Interviewer: What is the target?

Designer: It is a DUF503 domain-containing protein from Actinomycetota, or possibly one domain of it.

Interviewer: The target sequence is: MYAAALRLEIRIPEARSLKDKRRIVKGLMGSLAGAFPVAVSEVGFQDQWQRATLGAALVAPQAGQLERIIHSVQHALRERPDIELLEVGISYLEER

The starting binder, a nanobody, is: QVQLVESGGGLVQAGGSLRLSCAASGSSIRRYSMGWYRQAPGKQREVVATSNVLGGTYYADSVKGRFTISRDNDKNTVDLQMNNLKPEDTADYYCRAKNALSDSDGDSYWGQGTQVTVSS

Predicted complex (target, then binder):
């Protein structure tokens, strides 16, 4: 069993209010969970209207499958022009 | 498996508008990057617009500002609103679904196409 946690640091330069940011982030989290086999939560900068930290957790039976999912998440985020992907932190877990 | 059926093509005068629709069945499009492509006679198929699984969009320079792609995951559709049409937009238009977890074109599904003709 292979597992990972992603820390996705994003900036939303076009957000004009905290309410606007929350709508954008809620939609983004829903799309991530719908498109990829990940559990997603907002874990930082909840009170800032142009920043969010998203946490995503996933598990796969093979290391290659885990890496493909991680790569695909990053690729899809980078193709969204209304957000900036500032940094991705990855923590891996392998069960003995 | 996803099946794609395009509709909305036809004959229109330059400056006019058309709305193409792609209806998907068999699977939800929420896991697919969706796109509209076109092929004029004697030319290679080219990308027109795409909508990725996270709502990111891409437009070819030749259609930017005139065409709008929209996806509706609940209705399982992806539409292309085409405004200010030009004779150069004359082509067969195809809907494509590509699995978001695949880097290969072999994992794509295509519709049968719908013809758009723009007259001067």
């Amino acid at each position: 069993m292979y597992a990972a946690a992603l820390r996705l640091e994003i900036r939303i330069p076009e957000a004009r209010s905290l309410k606007d940011k929350r709508r954008i982030v809620k939609g983004l989290m829903g799309s991530l969970a719908g498109a990829f086999p990940v559990a997603v939560s907002e874990v930082g900068f909840q009170d800032q209207w142009q920043r969010a930290t998203l946490g995503a957790a996933l598990v796969a039976p093979q290391a290659g499958q885990l890496e493909r999912i991680i790569h695909s998440v990053q690729h899809a985020l980078r193709e969204r022009p209304d957000i900036e992907l500032l940094e991705v932190g990855i923590s891996y877990l392998e069960e003995r | 498996q996803v099946q794609l059926v395009e509709s909305g093509g036809g004959l229109v005068q330059a400056g006019g508008s058309l709305r193409l629709s792609c209806a998907a069945s068999g699977s939800s499009i929420r896991r697919y990057s969706m796109g509209w492509y076109r092929q004029a006679p004697g030319k290679q198929r080219e990308v027109v617009a795409t909508s990725n699984v996270l709502g990111g969009t891409y437009y070819a320079d030749s259609v930017k500002g005139r065409f709008t792609i929209s996806r509706d995951n609940d209705k399982n559709t992806v539409d292309l609103q085409m405004n200010n049409l030009k004779p150069e937009d004359t082509a067969d238009y195809y809907c494509r679904a590509k699995n978001a977890l695949s880097d290969s074109d072999g994992d794509s599904y295509w519709g049968q196409g719908t013809q758009v003709t723009v007259s001067s």

Where is the site?

Designer: It covers two helical stretches of the target, Leu28 to Ala35 and Arg68 to Glu79, plus loop residues Phe36, Pro37, Arg80 and Pro81. Numbering is sequential along each chain, with no antibody scheme. Every structure and outcome here is computed, not measured.

Interviewer: The starting nanobody is our working design. What happens with serine 28 to isoleucine, arginine 30 to glutamate and leucine 54 to valine?

Designer: In the binder's CDR1 loop, Ser28 has no lasting contact and Arg30 rests against target Gly34. Leu54, in CDR2, nestles among target Leu28, Ser31, Leu32, Ala76 and Leu77, while its backbone hydrogen-bonds to Arg80. The design ranks far lower, with no reliable pose. Valine may be too short for that patch, but the mutations' effects cannot be separated.

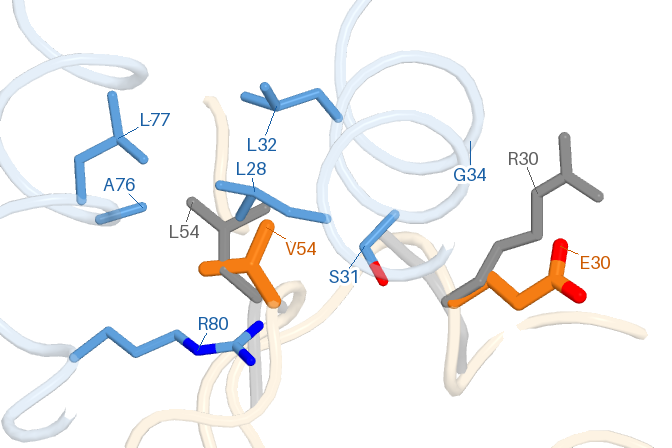
Leucine 54 to valine and arginine 30 to glutamate, overlaid on the earlier pose near target Leu28, Gly34 and Leu77, with old side chains gray, new ones orange and target residues blue. Each close-up shows one of several predicted models, with close polar atoms joined by dashes; only those that persist from model to model count as bonds in the text.

Interviewer: And glycine 56 to methionine?

Designer: Gly56, in CDR2, only grazes target Glu79, Arg80 and Pro81. Methionine is predicted to be very harmful, and no convincing complex emerges. A long side chain may be hard to accommodate here.

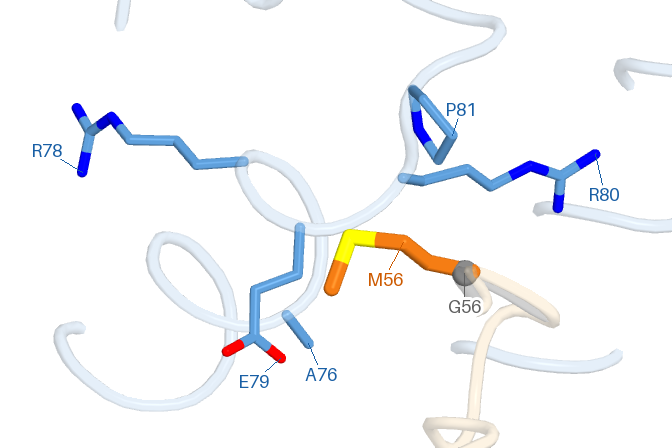
Glycine 56 to methionine, overlaid on the earlier pose near target Glu79, Arg80 and Pro81.

Interviewer: What about leucine 54 to arginine?

Designer: This replaces the leucine lying among target Leu28, Leu32 and Leu77. It scores far below the working design, and its placement is uncertain. Burying a charge among nonpolar side chains is probably costly.

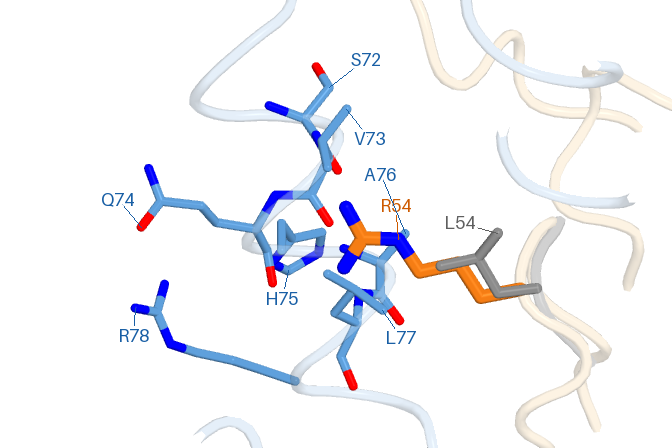
Leucine 54 to arginine, overlaid on the earlier pose near target Ala76 and Leu77.

Interviewer: How does glycine 56 to aspartate fare?

Designer: The glycine, again, just skims target Glu79 through Pro81. Aspartate ranks much lower and yields no dependable pose. Glu79 might repel it, or the loop may need glycine's flexibility in this setting.

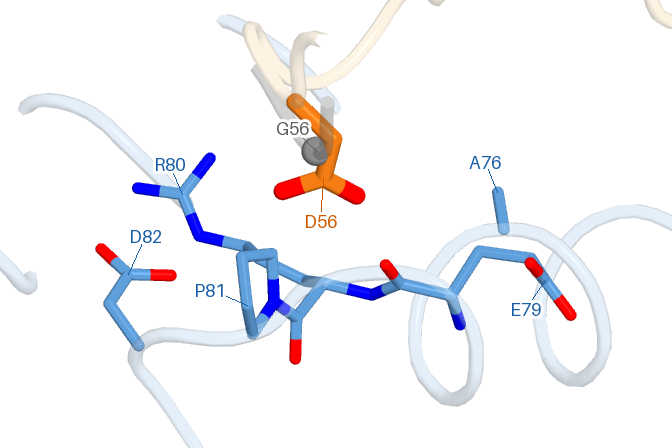
Glycine 56 to aspartate beside target Glu79, Arg80 and Pro81.

Interviewer: What does alanine 100 to phenylalanine do?

Designer: Ala100, in CDR3, lies against target Phe36 and hydrogen-bonds to Ser72 through its backbone. The mutation is predicted to be severely harmful, leaving no trustworthy arrangement. Where the backbone approaches so closely, there is probably little room for a ring.

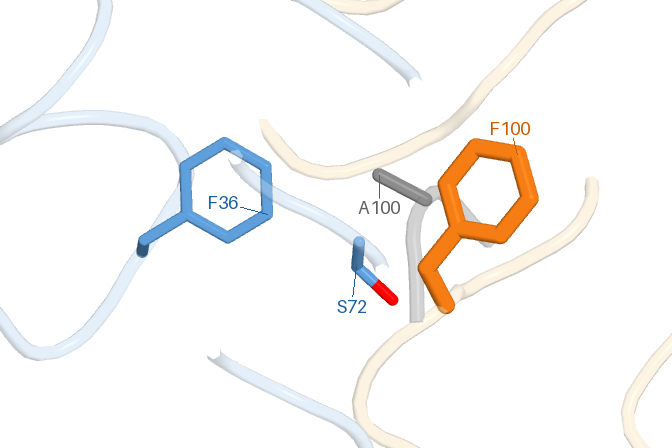
Alanine 100 to phenylalanine with target Phe36 and Ser72.

Interviewer: Take arginine 30 to asparagine, asparagine 52 to serine and valine 53 to isoleucine together.

Designer: Arg30 touches target Gly34. In CDR2, Asn52 hydrogen-bonds to target Glu79 and the backbone of Ala76, while Val53 sits against Ala35 and Phe36. The combination scores far below the working design. With no credible pose and three mutations, the cause stays open.

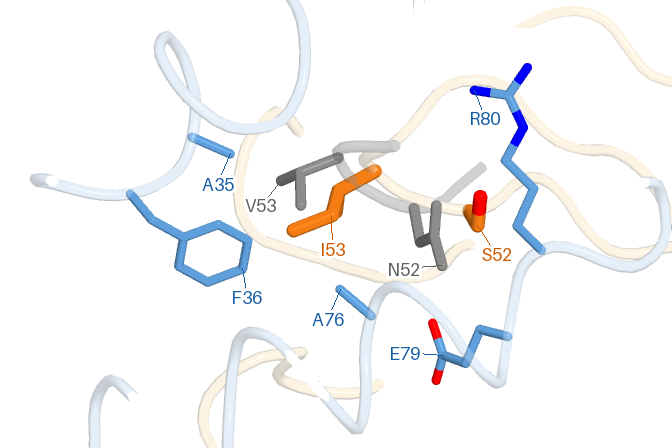
Valine 53 to isoleucine and asparagine 52 to serine near target Ala35, Phe36, Ala76 and Glu79.

Interviewer: And valine 53 to isoleucine, leucine 54 to tyrosine and leucine 101 to isoleucine?

Designer: Val53 meets target Ala35 and Phe36, Leu54 occupies the leucine-rich patch, and Leu101, in CDR3, contacts Phe36 and Ile69. This ranks far lower, without a settled pose. Enlarging two neighboring CDR2 residues could crowd the interface, though neither is isolated.

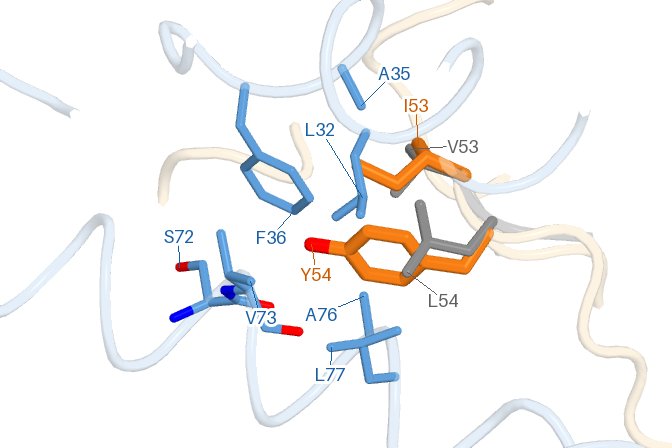
Leucine 54 to tyrosine and valine 53 to isoleucine, overlaid on the earlier pose near target Leu32, Phe36 and Leu77.

Interviewer: What about leucine 101 to isoleucine alone?

Designer: Leu101 leans on target Phe36 and Ile69. The mutation is predicted to be helpful, and this becomes the working design. Isoleucine keeps both contacts and adds Arg68. It is the same size but branches nearer the backbone, which may suit this surface better. Its presence in the previous design shows how a useful mutation can be hidden by its companions.

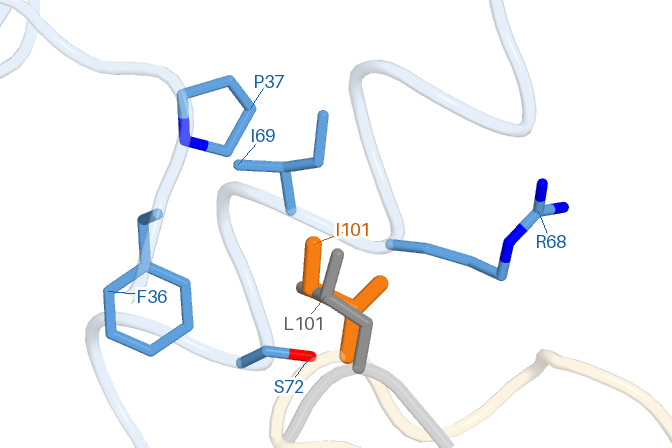
Leucine 101 to isoleucine among target Phe36, Arg68 and Ile69.

Interviewer: From there, how does glycine 56 to asparagine do?

Designer: Gly56 has only its faint contact with target Glu79 through Pro81. The design scores far below the working one. Asn56 lies against Glu79 and hydrogen-bonds to its backbone, and binder Ile101 reaches target Pro37, but binder Asn52 loses its bond to target Ala76. The two asparagines may interfere with each other, although the contacts hardly explain so large a drop.

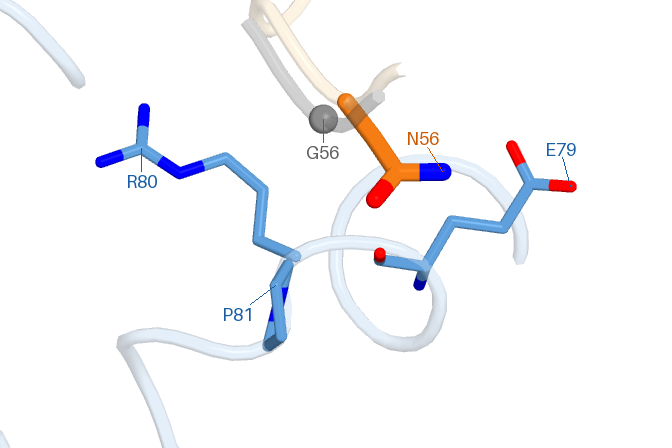
Glycine 56 to asparagine beside target Glu79, Arg80 and Pro81.

Interviewer: Suppose glycine 56 to asparagine comes with aspartate 103 to glutamine and serine 108 to alanine?

Designer: Gly56 brushes the target loop. In CDR3, Asp103 forms a salt bridge with target Arg68, and Ser108 has no stable contact. This ranks lower than the working design. Asn56 now rests on Pro81, Gln103 scarcely reaches Arg68, and Ala108 stays uninvolved. Binder Leu54 gains contact with target Arg80, but Asn52 again loses its bond to Ala76. The lost polar interactions may outweigh the added packing.

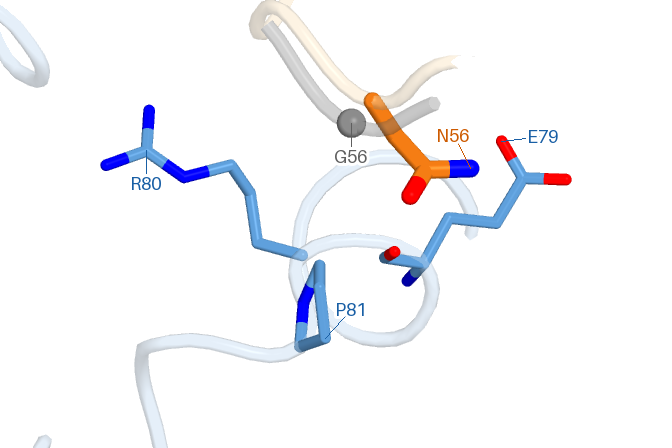
Glycine 56 to asparagine with target Glu79, Arg80 and Pro81.

Interviewer: What of isoleucine 101 to tryptophan?

Designer: Ile101 fits against target Phe36, Arg68 and Ile69. Tryptophan is predicted to be very harmful, and no clear pose results. Its double ring is probably too bulky for this spot.

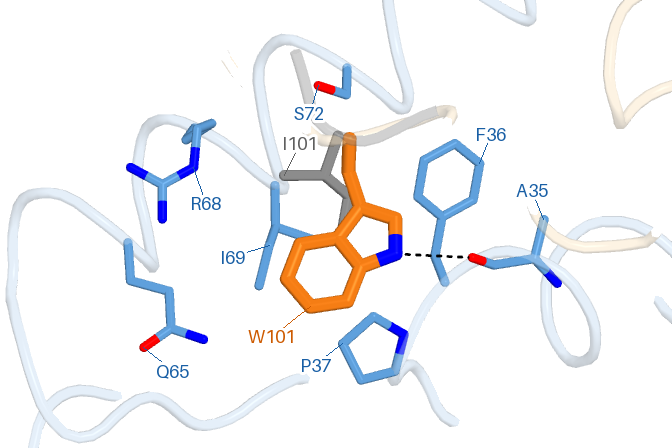
Isoleucine 101 to tryptophan near target Phe36, Arg68 and Ile69.

Interviewer: How about asparagine 52 to glutamate, glycine 56 to asparagine and aspartate 103 to glutamine?

Designer: Asn52 bonds to target Ala76 and Glu79, Gly56 skims the loop, and Asp103 pairs with Arg68. The design scores above the working one, so all three mutations carry forward. Glu52 makes no consistent contact, while Asn56 hydrogen-bonds to the backbone of Glu79 and lies against Arg80. Gln103 rests on Arg68, and Ile101 adds Pro37. Both earlier Asn56 designs keep Asn52, so perhaps Asn56 pays off once it takes over this edge of the site. No mutation earns the credit alone.

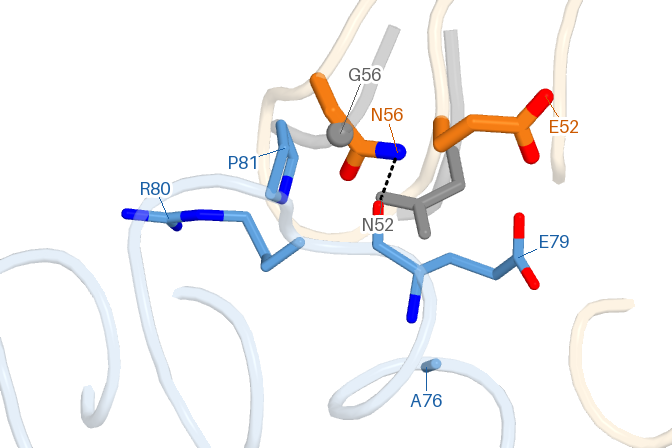
Glycine 56 to asparagine and asparagine 52 to glutamate near target Ala76, Glu79 and Arg80.

Interviewer: What follows from arginine 30 to asparagine, asparagine 56 to tyrosine and isoleucine 101 to leucine?

Designer: Arg30 contacts target Gly34, Asn56 engages Glu79 and Arg80, and Ile101 touches Phe36, Pro37, Arg68 and Ile69. The result ranks far lower and cannot be placed reliably. Restoring leucine undoes an earlier gain and tyrosine may crowd the loop, but their shares are unknown.

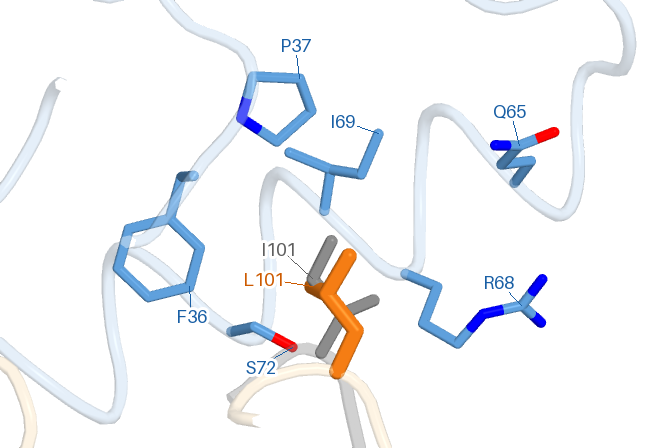
Isoleucine 101 to leucine among target Phe36, Pro37, Arg68 and Ile69.

Interviewer: And valine 53 to alanine?

Designer: Val53 covers target Ala35 and Phe36. Trimming it is predicted to be strongly harmful. Ala53 only brushes Ser31 and Ala35. Binder Arg31 also loses target Ala35, and binder Leu54 loses target Leu28. Valine's two extra carbons seem both to fill space and to keep neighboring contacts seated.

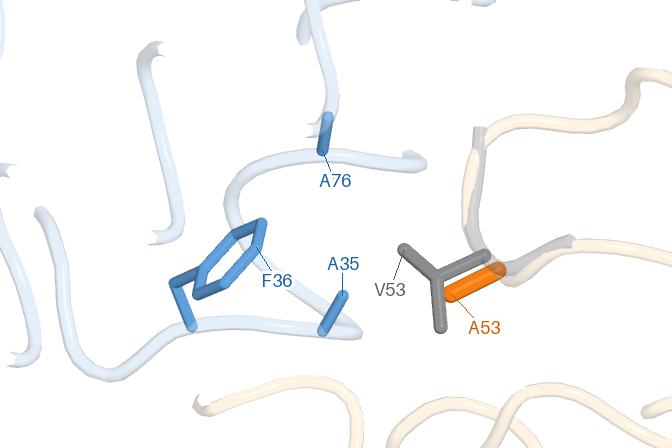
Valine 53 to alanine beside target Ala35 and Phe36.

Interviewer: What about arginine 31 to leucine, leucine 54 to threonine and asparagine 56 to histidine?

Designer: Binder Arg31 lies on target Ala35, Leu54 fills its nonpolar patch, and Asn56 meets Glu79 and Arg80. This scores far below the working design, with no secure pose. Short, polar threonine is a plausible culprit, though the other mutations could contribute.

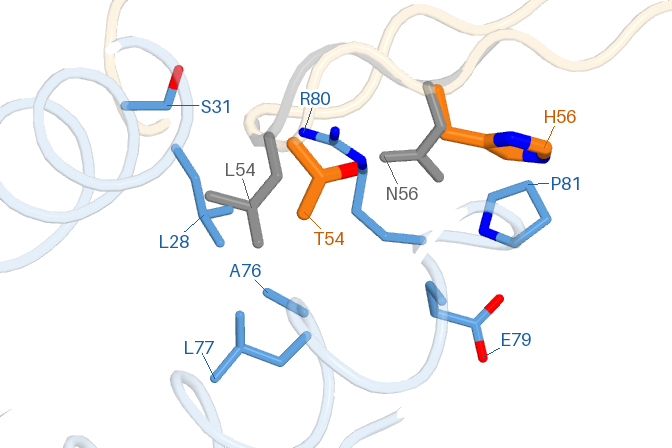
Leucine 54 to threonine and asparagine 56 to histidine, overlaid on the earlier pose near target Leu28, Leu77, Glu79 and Arg80.

Interviewer: And valine 53 to glycine, isoleucine 101 to valine and serine 102 to glutamine?

Designer: Val53 and Ile101 both contact target Phe36, while Ser102, in CDR3, grazes Arg68 and Ser72. The design ranks much lower, and the complex is unresolved. Shrinking two of Phe36's partners probably removes too much packing, consistent with the alanine result at 53.

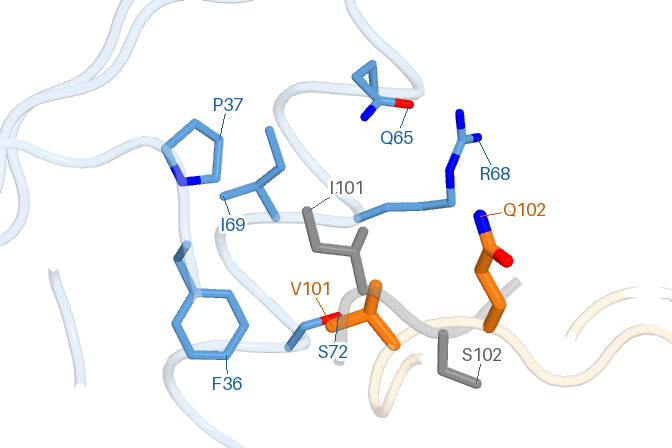
Isoleucine 101 to valine and serine 102 to glutamine near target Phe36, Arg68 and Ser72.

Interviewer: Which design is best overall?

Designer: The one carrying Glu52, Asn56, Ile101 and Gln103. It ranks far higher than the start, with moderate confidence in its predicted interface.

Its sequence is: QVQLVESGGGLVQAGGSLRLSCAASGSSIRRYSMGWYRQAPGKQREVVATSEVLGNTYYADSVKGRFTISRDNDKNTVDLQMNNLKPEDTADYYCRAKNAISQSDGDSYWGQGTQVTVSS

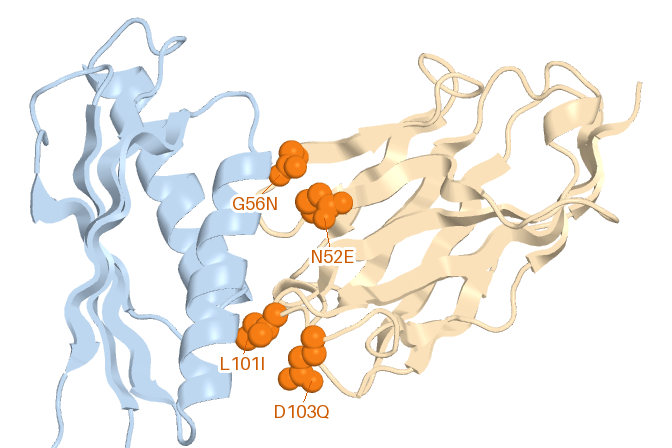
The final complex, with the target pale blue, the binder pale orange and side chains differing from the start as orange spheres.

Interviewer: So what does this target want from a binder?

Designer: The predictions favor closely fitted aliphatic side chains at the center. Binder Leu54 fills the patch around target Leu28, Leu32 and Leu77, while Val53, a small Ala100 and Ile101 surround target Phe36. The backbones of 54 and 100 bond to target Arg80 and Ser72.

At the rim, binder Arg30 and Arg31 rest on target Gly34 and Ala35. Polar Asn56 meets target Glu79 and Arg80, and Gln103 meets Arg68, but these two are favored only as a set with Glu52.

The predictions argue against charge at 54, large rings at 100 or 101, shrinking 53, and replacing Gly56 on its own.